# Side-chain requirements for an antibody Fv against a peptidase M48 domain-containing protein

The target is a peptidase M48 domain-containing protein from unclassified Methylococcaceae.

Target sequence: MSVEGEKQLGEENARQVAEQMGIFDNPELVSYIQSIGQRQAEKSPYQDVNYQFQIVDLEEPNAFALPGGYVYVSRGLLLLLNSEDELAGVIGHEIGHV

Starting heavy (HC) and light (LC) chains, each numbered sequentially: VH: EVKLLESGPGLVQPSQTLSLTCTVSGFSLTDYTVSWVRQPPGKGLEWIAAITFNGFKSYNSALKSRLSINRDTSKSQVFLKMNSLQTEDTAIYFCTREGEYGSLDYWGPGTMVTVSS VL: DIQMTQSPPSLSASLGDKVTITCQASQDTLGFLAWYQQKPGKAPRQLIRYASFLELGTPSRFSGSGSGRDFSFSISNVASEDIASYYCLQSFLSQTFGAGTKLEIK

Computed backbone of the complex, before any changes:
């Protein structure tokens, strides 16, 4: 699969995330998650992906990533985690999947 | 080289507790989720439990009341216990590693568990 | 829980045929679907992740496609070494295997 093909597939499924699950629109919280993700990406040997971070409106704690660098954490996961370090660990793990 | 290896009792009796160990190498349990999957003779694959890279546990809803999964990250071991065994629990039990997008990319060879009186 | 319906339960093919196996999920999987090959007496082998991404070492005659709830797996130019059972796995939020498809050669 080409880089363009992965990006197209990720974009298609990103639209489905927004339509089916809903995006929790909190720009300040998203910016916070983005900053954590950027720090984790800088520590990774895989530095050629432009990651995008969103919060899904899901009560169940979860995190996942789509092809093309789309990374999601659920609202429920954010309520469950007790520290920035725990959140960074989850985000770093999802970055490893892209 | 990524490897997973299951060990267990082979033959057990109904009502007893099954204890299985998965020993892994070539990766850290703090980096990867490990799952257990079983397969009754002549039948399909059934996911039964997982423990995530950060220690969260999940179970097949039909079996949840009888299952417990744990790990010892320093020994690279994952443990599965299943209470109240029945003959229908006879199966090959595999441990497997979660890779990209939740897929199960590396598998052990499996261990046969026979529940019979 | 997500239900997976895999079809057909078995199929018989001649060498060189193209065969197609399908999996349908009860809910959107967001592409989190993998395909496995299992030969008798062996552990499953992952062939495809995320619906269509071939694993390293998977022959190019294998392919996967689909999105949302509907997925297909195809083998072009079926060979004798393809005799196996094939399973899909959905892995969004939970883990569910399809019931499997046994491929036989005529």
């Amino acid at each position: 699969m080409s880089v363009e093909g992965e990006k197209q597939l990720g974009e298609e499924n990103a639209r489905q995330v927004a339509e089916q699950m809903g995006i929790f629109d909190n720009p300040e919280l998203v910016s916070y998650i983005q900053s954590i993700g950027q720090r984790q990406a800088e520590k990774s040997p895989y530095q050629d992906v432009n990651y995008q971070f969103q919060i899904v409106d899901l009560e169940e704690p979860n995190a996942f990533a789509l092809p093309g660098g789309y990374v999601y954490v659920s609202r429920g996961l954010l309520l469950l985690l007790n520290s920035e370090d725990e959140l960074a660990g989850v985000i770093g793990h999802e970055i490893g999947h892209v | 080289e990524v490897k997973l290896l299951e060990s267990g009792p082979g033959l057990v009796q109904p009502s007893q507790t099954l204890s299985l160990t998965c020993t892994v190498s070539g990766f850290s349990l703090t980096d990867y989720t490990v799952s257990w999957v079983r397969q009754p003779p002549g039948k399909g694959l059934e996911w039964i439990a997982a423990i995530t890279f950060n220690g969260f546990k999940s179970y097949n809803s039909a079996l949840k009341s009888r299952l417990s999964i744990n790990r010892d990250t320093s020994k690279s071991q994952v443990f599965l216990k299943m209470n109240s065994l029945q003959t229908e629990d006879t199966a090959i039990y595999f441990c497997t590693r979660e890779g990209e997008y939740g897929s199960l990319d590396y598998w052990g060879p499996g261990t046969m568990v026979t529940v019979s009186s | 829980d997500i239900q997976m319906t895999q079809s057909p339960p078995s199929l018989s093919a001649s060498l060189g045929d193209k065969v197609t196996i399908t999996c349908q999920a009860s809910q959107d999987t967001l592409g989190f679907l993998a395909w496995y090959q299992q030969k008798p007496g062996k552990a499953p082998r992952q062939l495809i992740r995320y619906a269509s991404f071939l694993e390293l070492g998977t022959p190019s005659r294998f392919s996967g496609s689909g999105s949302g709830r509907d997925f297909s797996f195809s083998i072009s130019n079926v060979a004798s070494e393809d005799i196996a059972s094939y399973y899909c796995l959905q892995s969004f939020l939970s883990q569910t295997f399809g019931a499997g498809t046994k491929l036989e050669i005529k």

All structures and binding effects described here are computed predictions, not experimental observations.

## The CDR3 loops and CDR-H2

Round 1 makes the changes HC Y101G + LC F92L. The tyrosine, in CDR-H3, rests against target L66 and P67, and the phenylalanine, in CDR-L3, against target M21 and F64. The predicted effect on binding is strongly unfavorable, and the variant cannot be placed reliably on the target. Removing both rings probably uncovers nonpolar surface, although their separate costs are unknown.

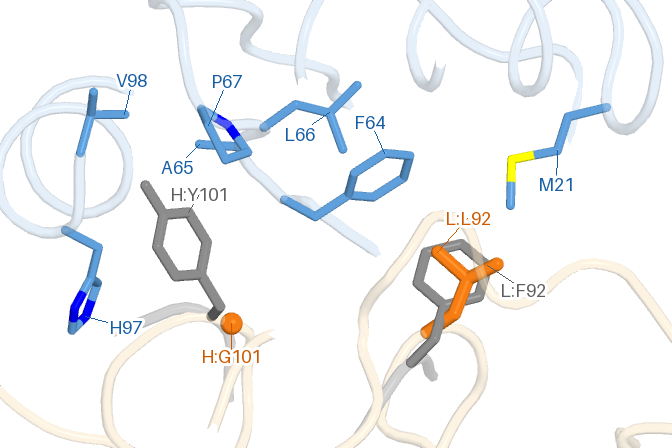
HC Y101G + LC F92L near target M21, F64 to P67, H97 and V98, with old side chains gray, new ones orange and target residues blue. The close-ups each come from a single predicted structure, whose polar contacts are dashed; the discussion ignores those that don't recur across predictions.

Round 2 introduces HC E100K, reversing the charge of a CDR-H3 residue that only grazes target H97. With this change, the binder is predicted to rank far below the running best. No dependable pose emerges, and so faint an original contact does not explain the loss in this background.

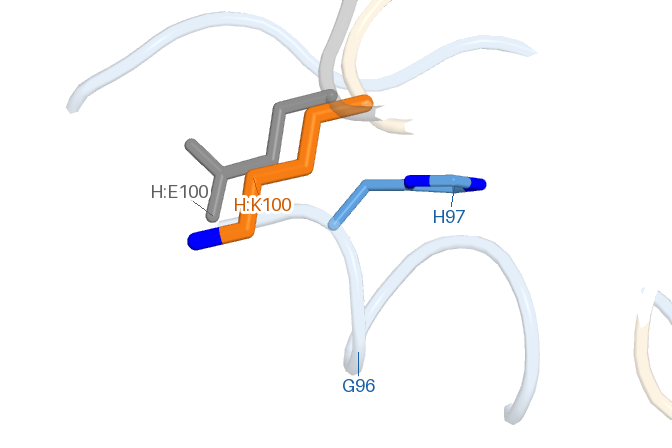
HC E100K beside target G96 and H97.

Round 3 combines HC F53S + HC E100Y, replacing the same glutamate and a CDR-H2 ring that lies on target V90 and H93. For this pair, modelled binding gets much worse, and the bound arrangement is uncertain. Serine probably cannot cover the helix surface as phenylalanine does, but the tyrosine may also contribute.

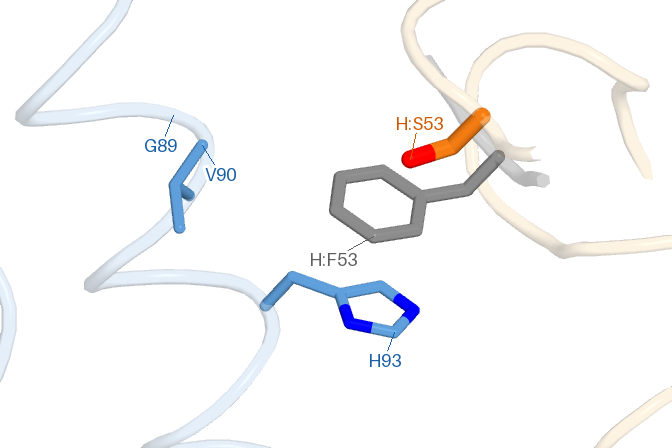
HC F53S beside target G89, V90 and H93.

Round 4 tests HC F56N + LC S52L + LC L93Q. Beforehand, HC F56 contacts target L80, LC S52 brushes target M1 and L9, and LC L93 leans on target N62. Next to the running best, the variant is predicted to bind about equally well, and it is not retained. The asparagine has no stable contact, the new leucine packs against target L9, and the glutamine only skims the surface. Either gains offset losses or these positions matter little.

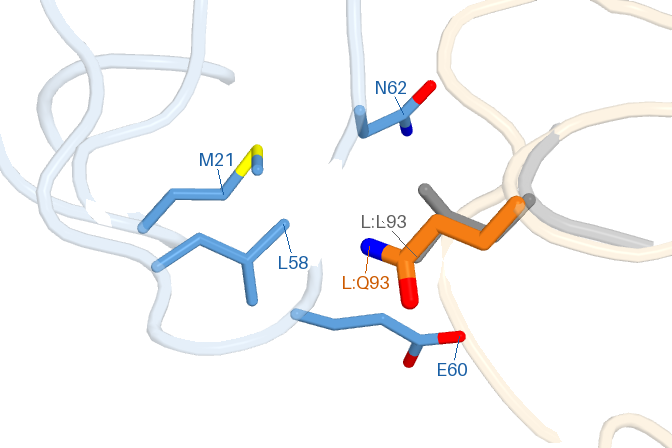
LC L93Q near target M21, L58, E60 and N62.

## Around target N62 to P67 and the neighboring helices

Round 5 makes LC F32M in CDR-L1, where the ring spans target F64 and L66. As a result, predicted affinity is lost. Methionine keeps target F64 but not L66. Elsewhere, HC Y101 gains target A65, LC L30 gains target F64, and LC L93 leaves target N62. A flexible, unbranched side chain may fill this hydrophobic site less effectively.

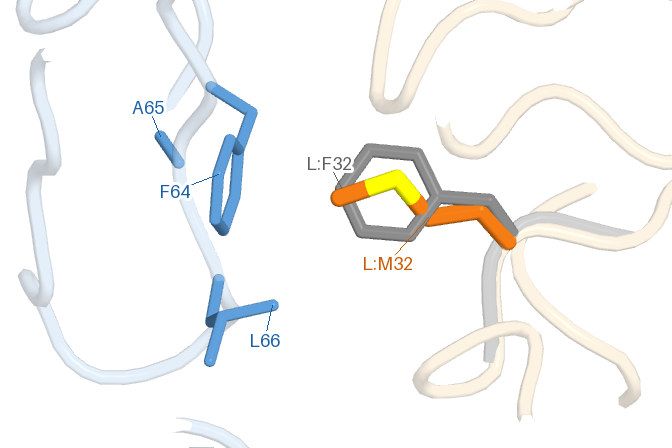
LC F32M beside target F64, A65 and L66.

Round 6 combines HC F56R + HC G102K + LC F53M. HC F56 rests on target L80, HC G102 has no steady partner, and LC F53, in CDR-L2, covers target M1, E6, L9 and P67. The computed effect is favorable for binding, and all three changes enter the running best.

The arginine touches the target only lightly, and the methionine retains target M1 and P67. The lysine hydrogen-bonds to the backbone of target A63 and lies against F64. In addition, LC L30 reaches target M21 and F64, and LC F92 forms a backbone hydrogen bond to target N62, which LC L93 releases. Lysine plausibly suits this strand by offering a nonpolar stem and a hydrogen-bond donor, but its contribution is not isolated.

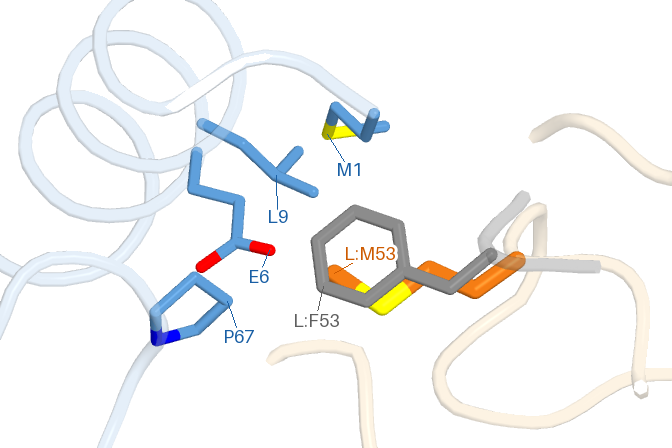
LC F53M among target M1, E6, L9 and P67.

Round 7 introduces HC Y101D, exchanging the ring over target L66 and P67 for a short acidic side chain. With it, the binder is expected to rank far below the running best, and its placement is unresolved. A carboxylate is costly to bury against leucine and proline, so this result and round 1 together suggest a need for broad nonpolar contact.

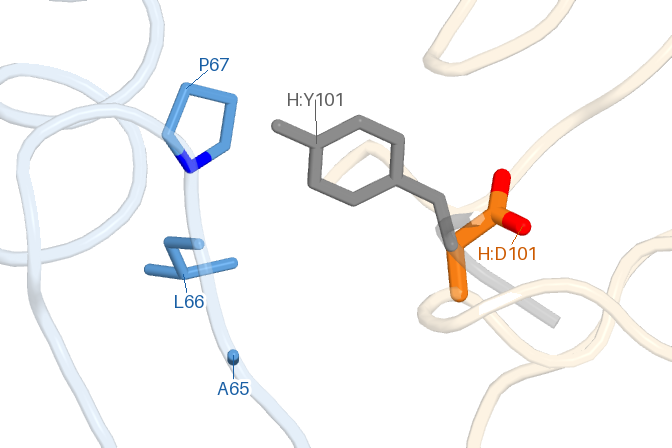
HC Y101D beside target A65, L66 and P67.

Round 8 applies HC F53G + HC R56K + HC K102I. The phenylalanine covers target V90 and H93, the arginine grazes target P61, L77 and L80, and the lysine engages target A63 and F64. Here, predicted binding gets much worse, with no trustworthy model of the complex. Losing both the ring and the donor at HC 102 is a likely cause, though the three changes cannot be separated.

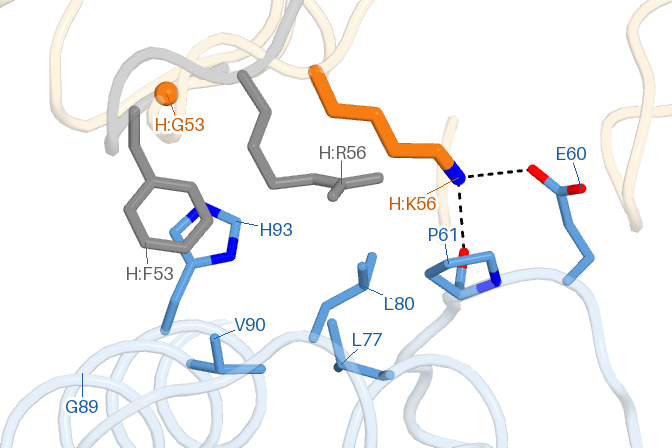
HC F53G + HC R56K near target E60, P61, L77, L80, G89, V90 and H93.

## CDR-L1, CDR-L2 and the adjoining CDR-H3

Round 9 pairs HC E100K + LC L30F. The glutamate lightly touches target H97, while the CDR-L1 leucine contacts target Q16, V17, M21 and F64. Compared with the running best, this variant is predicted to bind better, and both changes are carried forward.

HC K100 still only grazes target H97, whereas LC F30 lies along the target helix at Q16, V17, Q20 and M21. The broader ring may fit that face well, but it is never tested alone. HC E100K was strongly unfavorable by itself in round 2, so its effect may depend on the surrounding sequence.

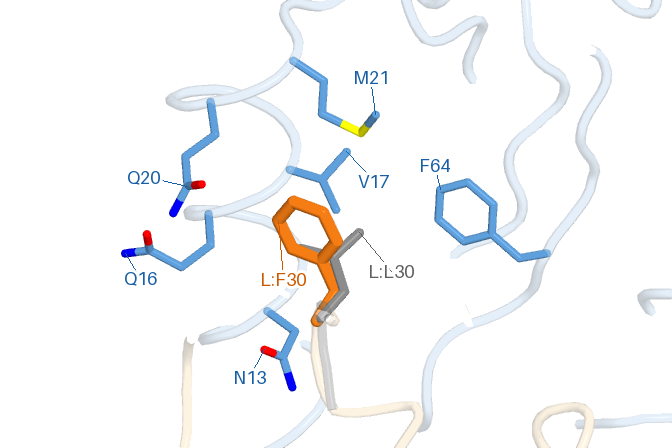
LC L30F near target N13, Q16, V17, Q20, M21 and F64.

Round 10 makes HC F53Q + HC Y101L, replacing the ring on target V90 and H93 and the ring on target L66 and P67. In consequence, much of the predicted affinity is lost, and no reliable pose remains. Leucine preserves hydrophobicity without rescuing the pair, which could reflect a need for aromatic shape at either site or both.

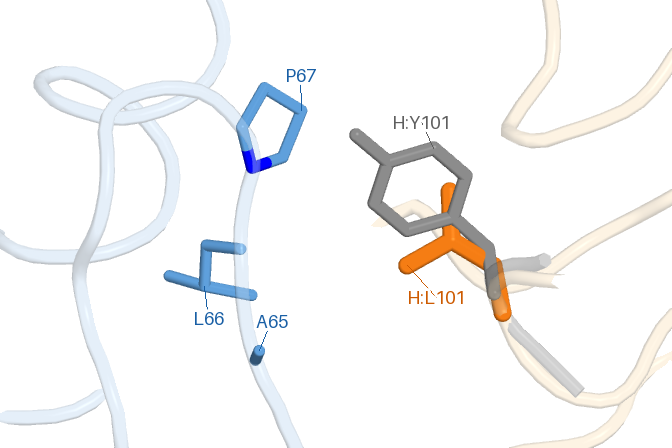
HC Y101L, superimposed on the earlier design's pose, beside target A65, L66 and P67.

Round 11 tests LC D28H + LC F32L. In the running best, the aspartate packs against and hydrogen-bonds to target Q20, and the phenylalanine spans target F64 and L66. The predicted effect is roughly neutral for binding, so the running best stands.

Histidine contacts target Q16 and Q20 without the hydrogen bond, and leucine keeps only target F64. Meanwhile, HC Y101 gains target A65, HC K102 hydrogen-bonds to target N62, and LC Y50 reaches target L66. These adjustments may compensate for the missing ring in a way that those of round 5 do not.

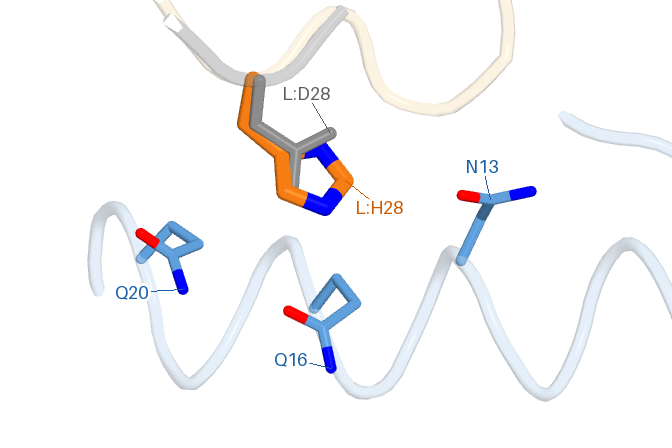
LC D28H beside target N13, Q16 and Q20.

Round 12 combines LC D28S + LC Y50H. The aspartate engages target Q20, while the CDR-L2 tyrosine sits against target L9 and P67 and hydrogen-bonds to N13. With these changes, the binder is predicted to fall far below the running best, and its pose is uncertain. Since round 11 tolerates a replacement at LC 28, suspicion falls on LC H50, which may be too short to reproduce both the packing and the bond.

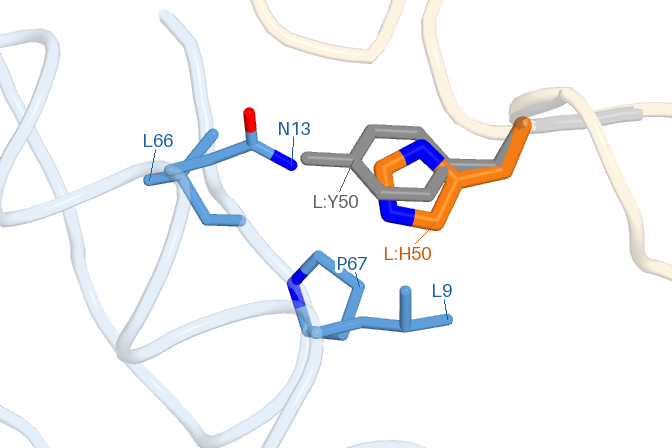
LC Y50H, overlaid on the earlier design's pose, near target L9, N13, L66 and P67.

Round 13 applies HC G99S + LC D28V + LC M53H. At this stage the glycine skims target H97, the aspartate bonds to target Q20, and the methionine contacts target E6 and P67. When it comes to this combination, computed binding gets far worse. Serine still skims target H97, valine meets target Q20 without a hydrogen bond, and histidine packs only against target M1. HC Y101 also loses target L66. Poorer coverage of target L66 and P67 may be responsible, but no single change can be blamed.

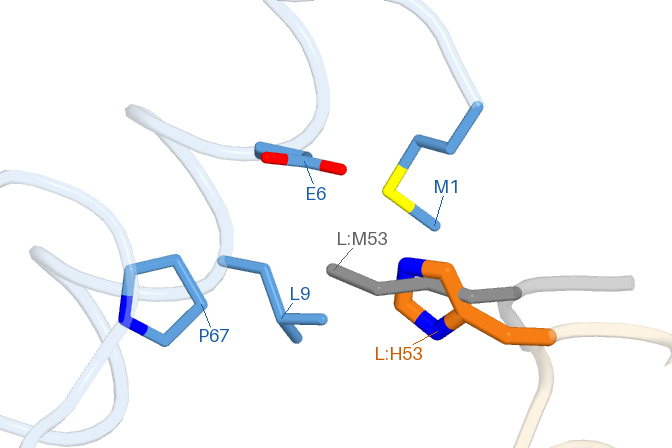
LC M53H among target M1, E6, L9 and P67.

## CDR-L3 and the heavy-chain contacts

Round 14 makes LC Q95P at a CDR-L3 position with no persistent target contact. Next to the running best, the variant is predicted to bind better, and the change is kept. Proline makes no steady contact either, but HC K102 gains a hydrogen bond to target N62. The benefit is presumably indirect, perhaps because proline restricts the loop to a useful shape.

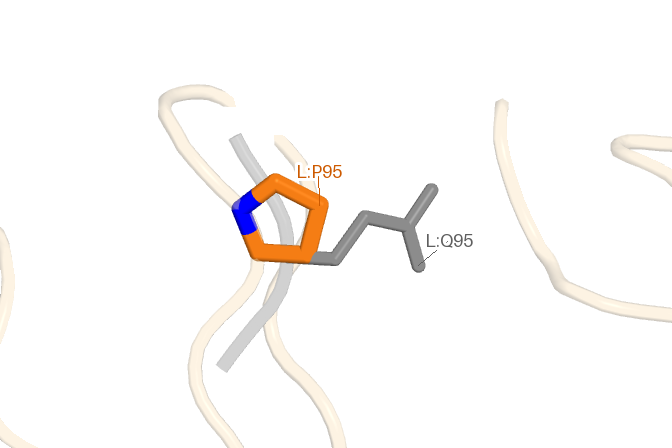
LC Q95P, with no target residue near enough to be drawn.

Round 15 tests HC F53H + HC R56V + HC K102I. The phenylalanine lies on target V90 and H93, the arginine brushes target L77 and L80, and the lysine engages target N62, A63 and F64. As a result of these changes, predicted affinity drops sharply, and the complex cannot be modelled with confidence. Isoleucine cannot supply lysine's side-chain hydrogen bonds, and histidine is more polar than phenylalanine, so either could underlie the loss.

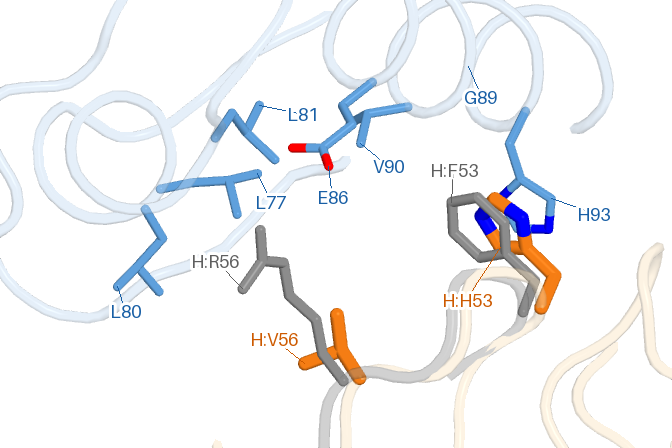
HC F53H + HC R56V near target L77, L80, L81, E86, G89, V90 and H93.

## The interface as a whole

The overall best design comes from round 14 and carries HC F56R + HC E100K + HC G102K + LC L30F + LC F53M + LC Q95P. It is predicted to bind far better than the starting design, and its interface is modelled with confidence.

Final sequence: VH: EVKLLESGPGLVQPSQTLSLTCTVSGFSLTDYTVSWVRQPPGKGLEWIAAITFNGRKSYNSALKSRLSINRDTSKSQVFLKMNSLQTEDTAIYFCTREGKYKSLDYWGPGTMVTVSS VL: DIQMTQSPPSLSASLGDKVTITCQASQDTFGFLAWYQQKPGKAPRQLIRYASMLELGTPSRFSGSGSGRDFSFSISNVASEDIASYYCLQSFLSPTFGAGTKLEIK

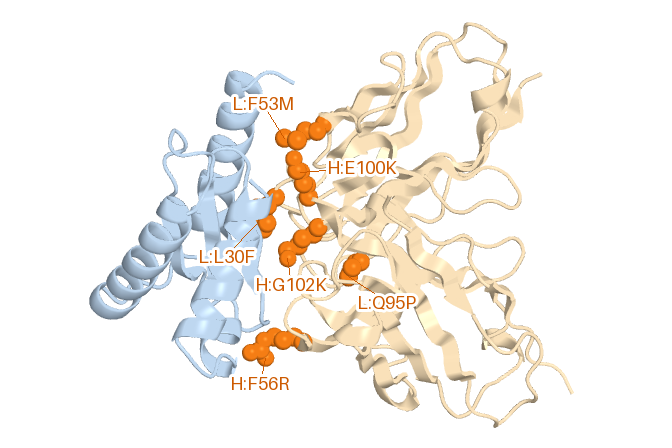
The final complex, with the target pale blue, the binder pale orange and side chains that differ from the start as orange spheres.

The predictions favor aromatic coverage of the target's nonpolar surfaces: HC Y101 on target L66 and P67, HC F53 on target V90 and H93, LC Y50 on target L9 and P67, and LC F32 and LC F92 around target F64. Of these, only HC Y101 and LC F32 are tested alone, and leucine is tolerated at LC 32 alongside LC D28H.

The favored combinations also place a large ring at LC 30 against the target helix from Q16 to M21, and a long hydrogen-bond donor at HC 102 beside target N62 and A63. Proline at LC 95 helps without steady contact, while HC 56 and LC 93 appear more permissive.

The predictions disfavor aspartate at HC 101, methionine at LC 32, and combinations that put small or polar residues at HC 53, histidine at LC 50 or isoleucine at HC 102. Lysine at HC 100 calls for caution, since it is strongly disfavored alone in the starting design yet present in the best one.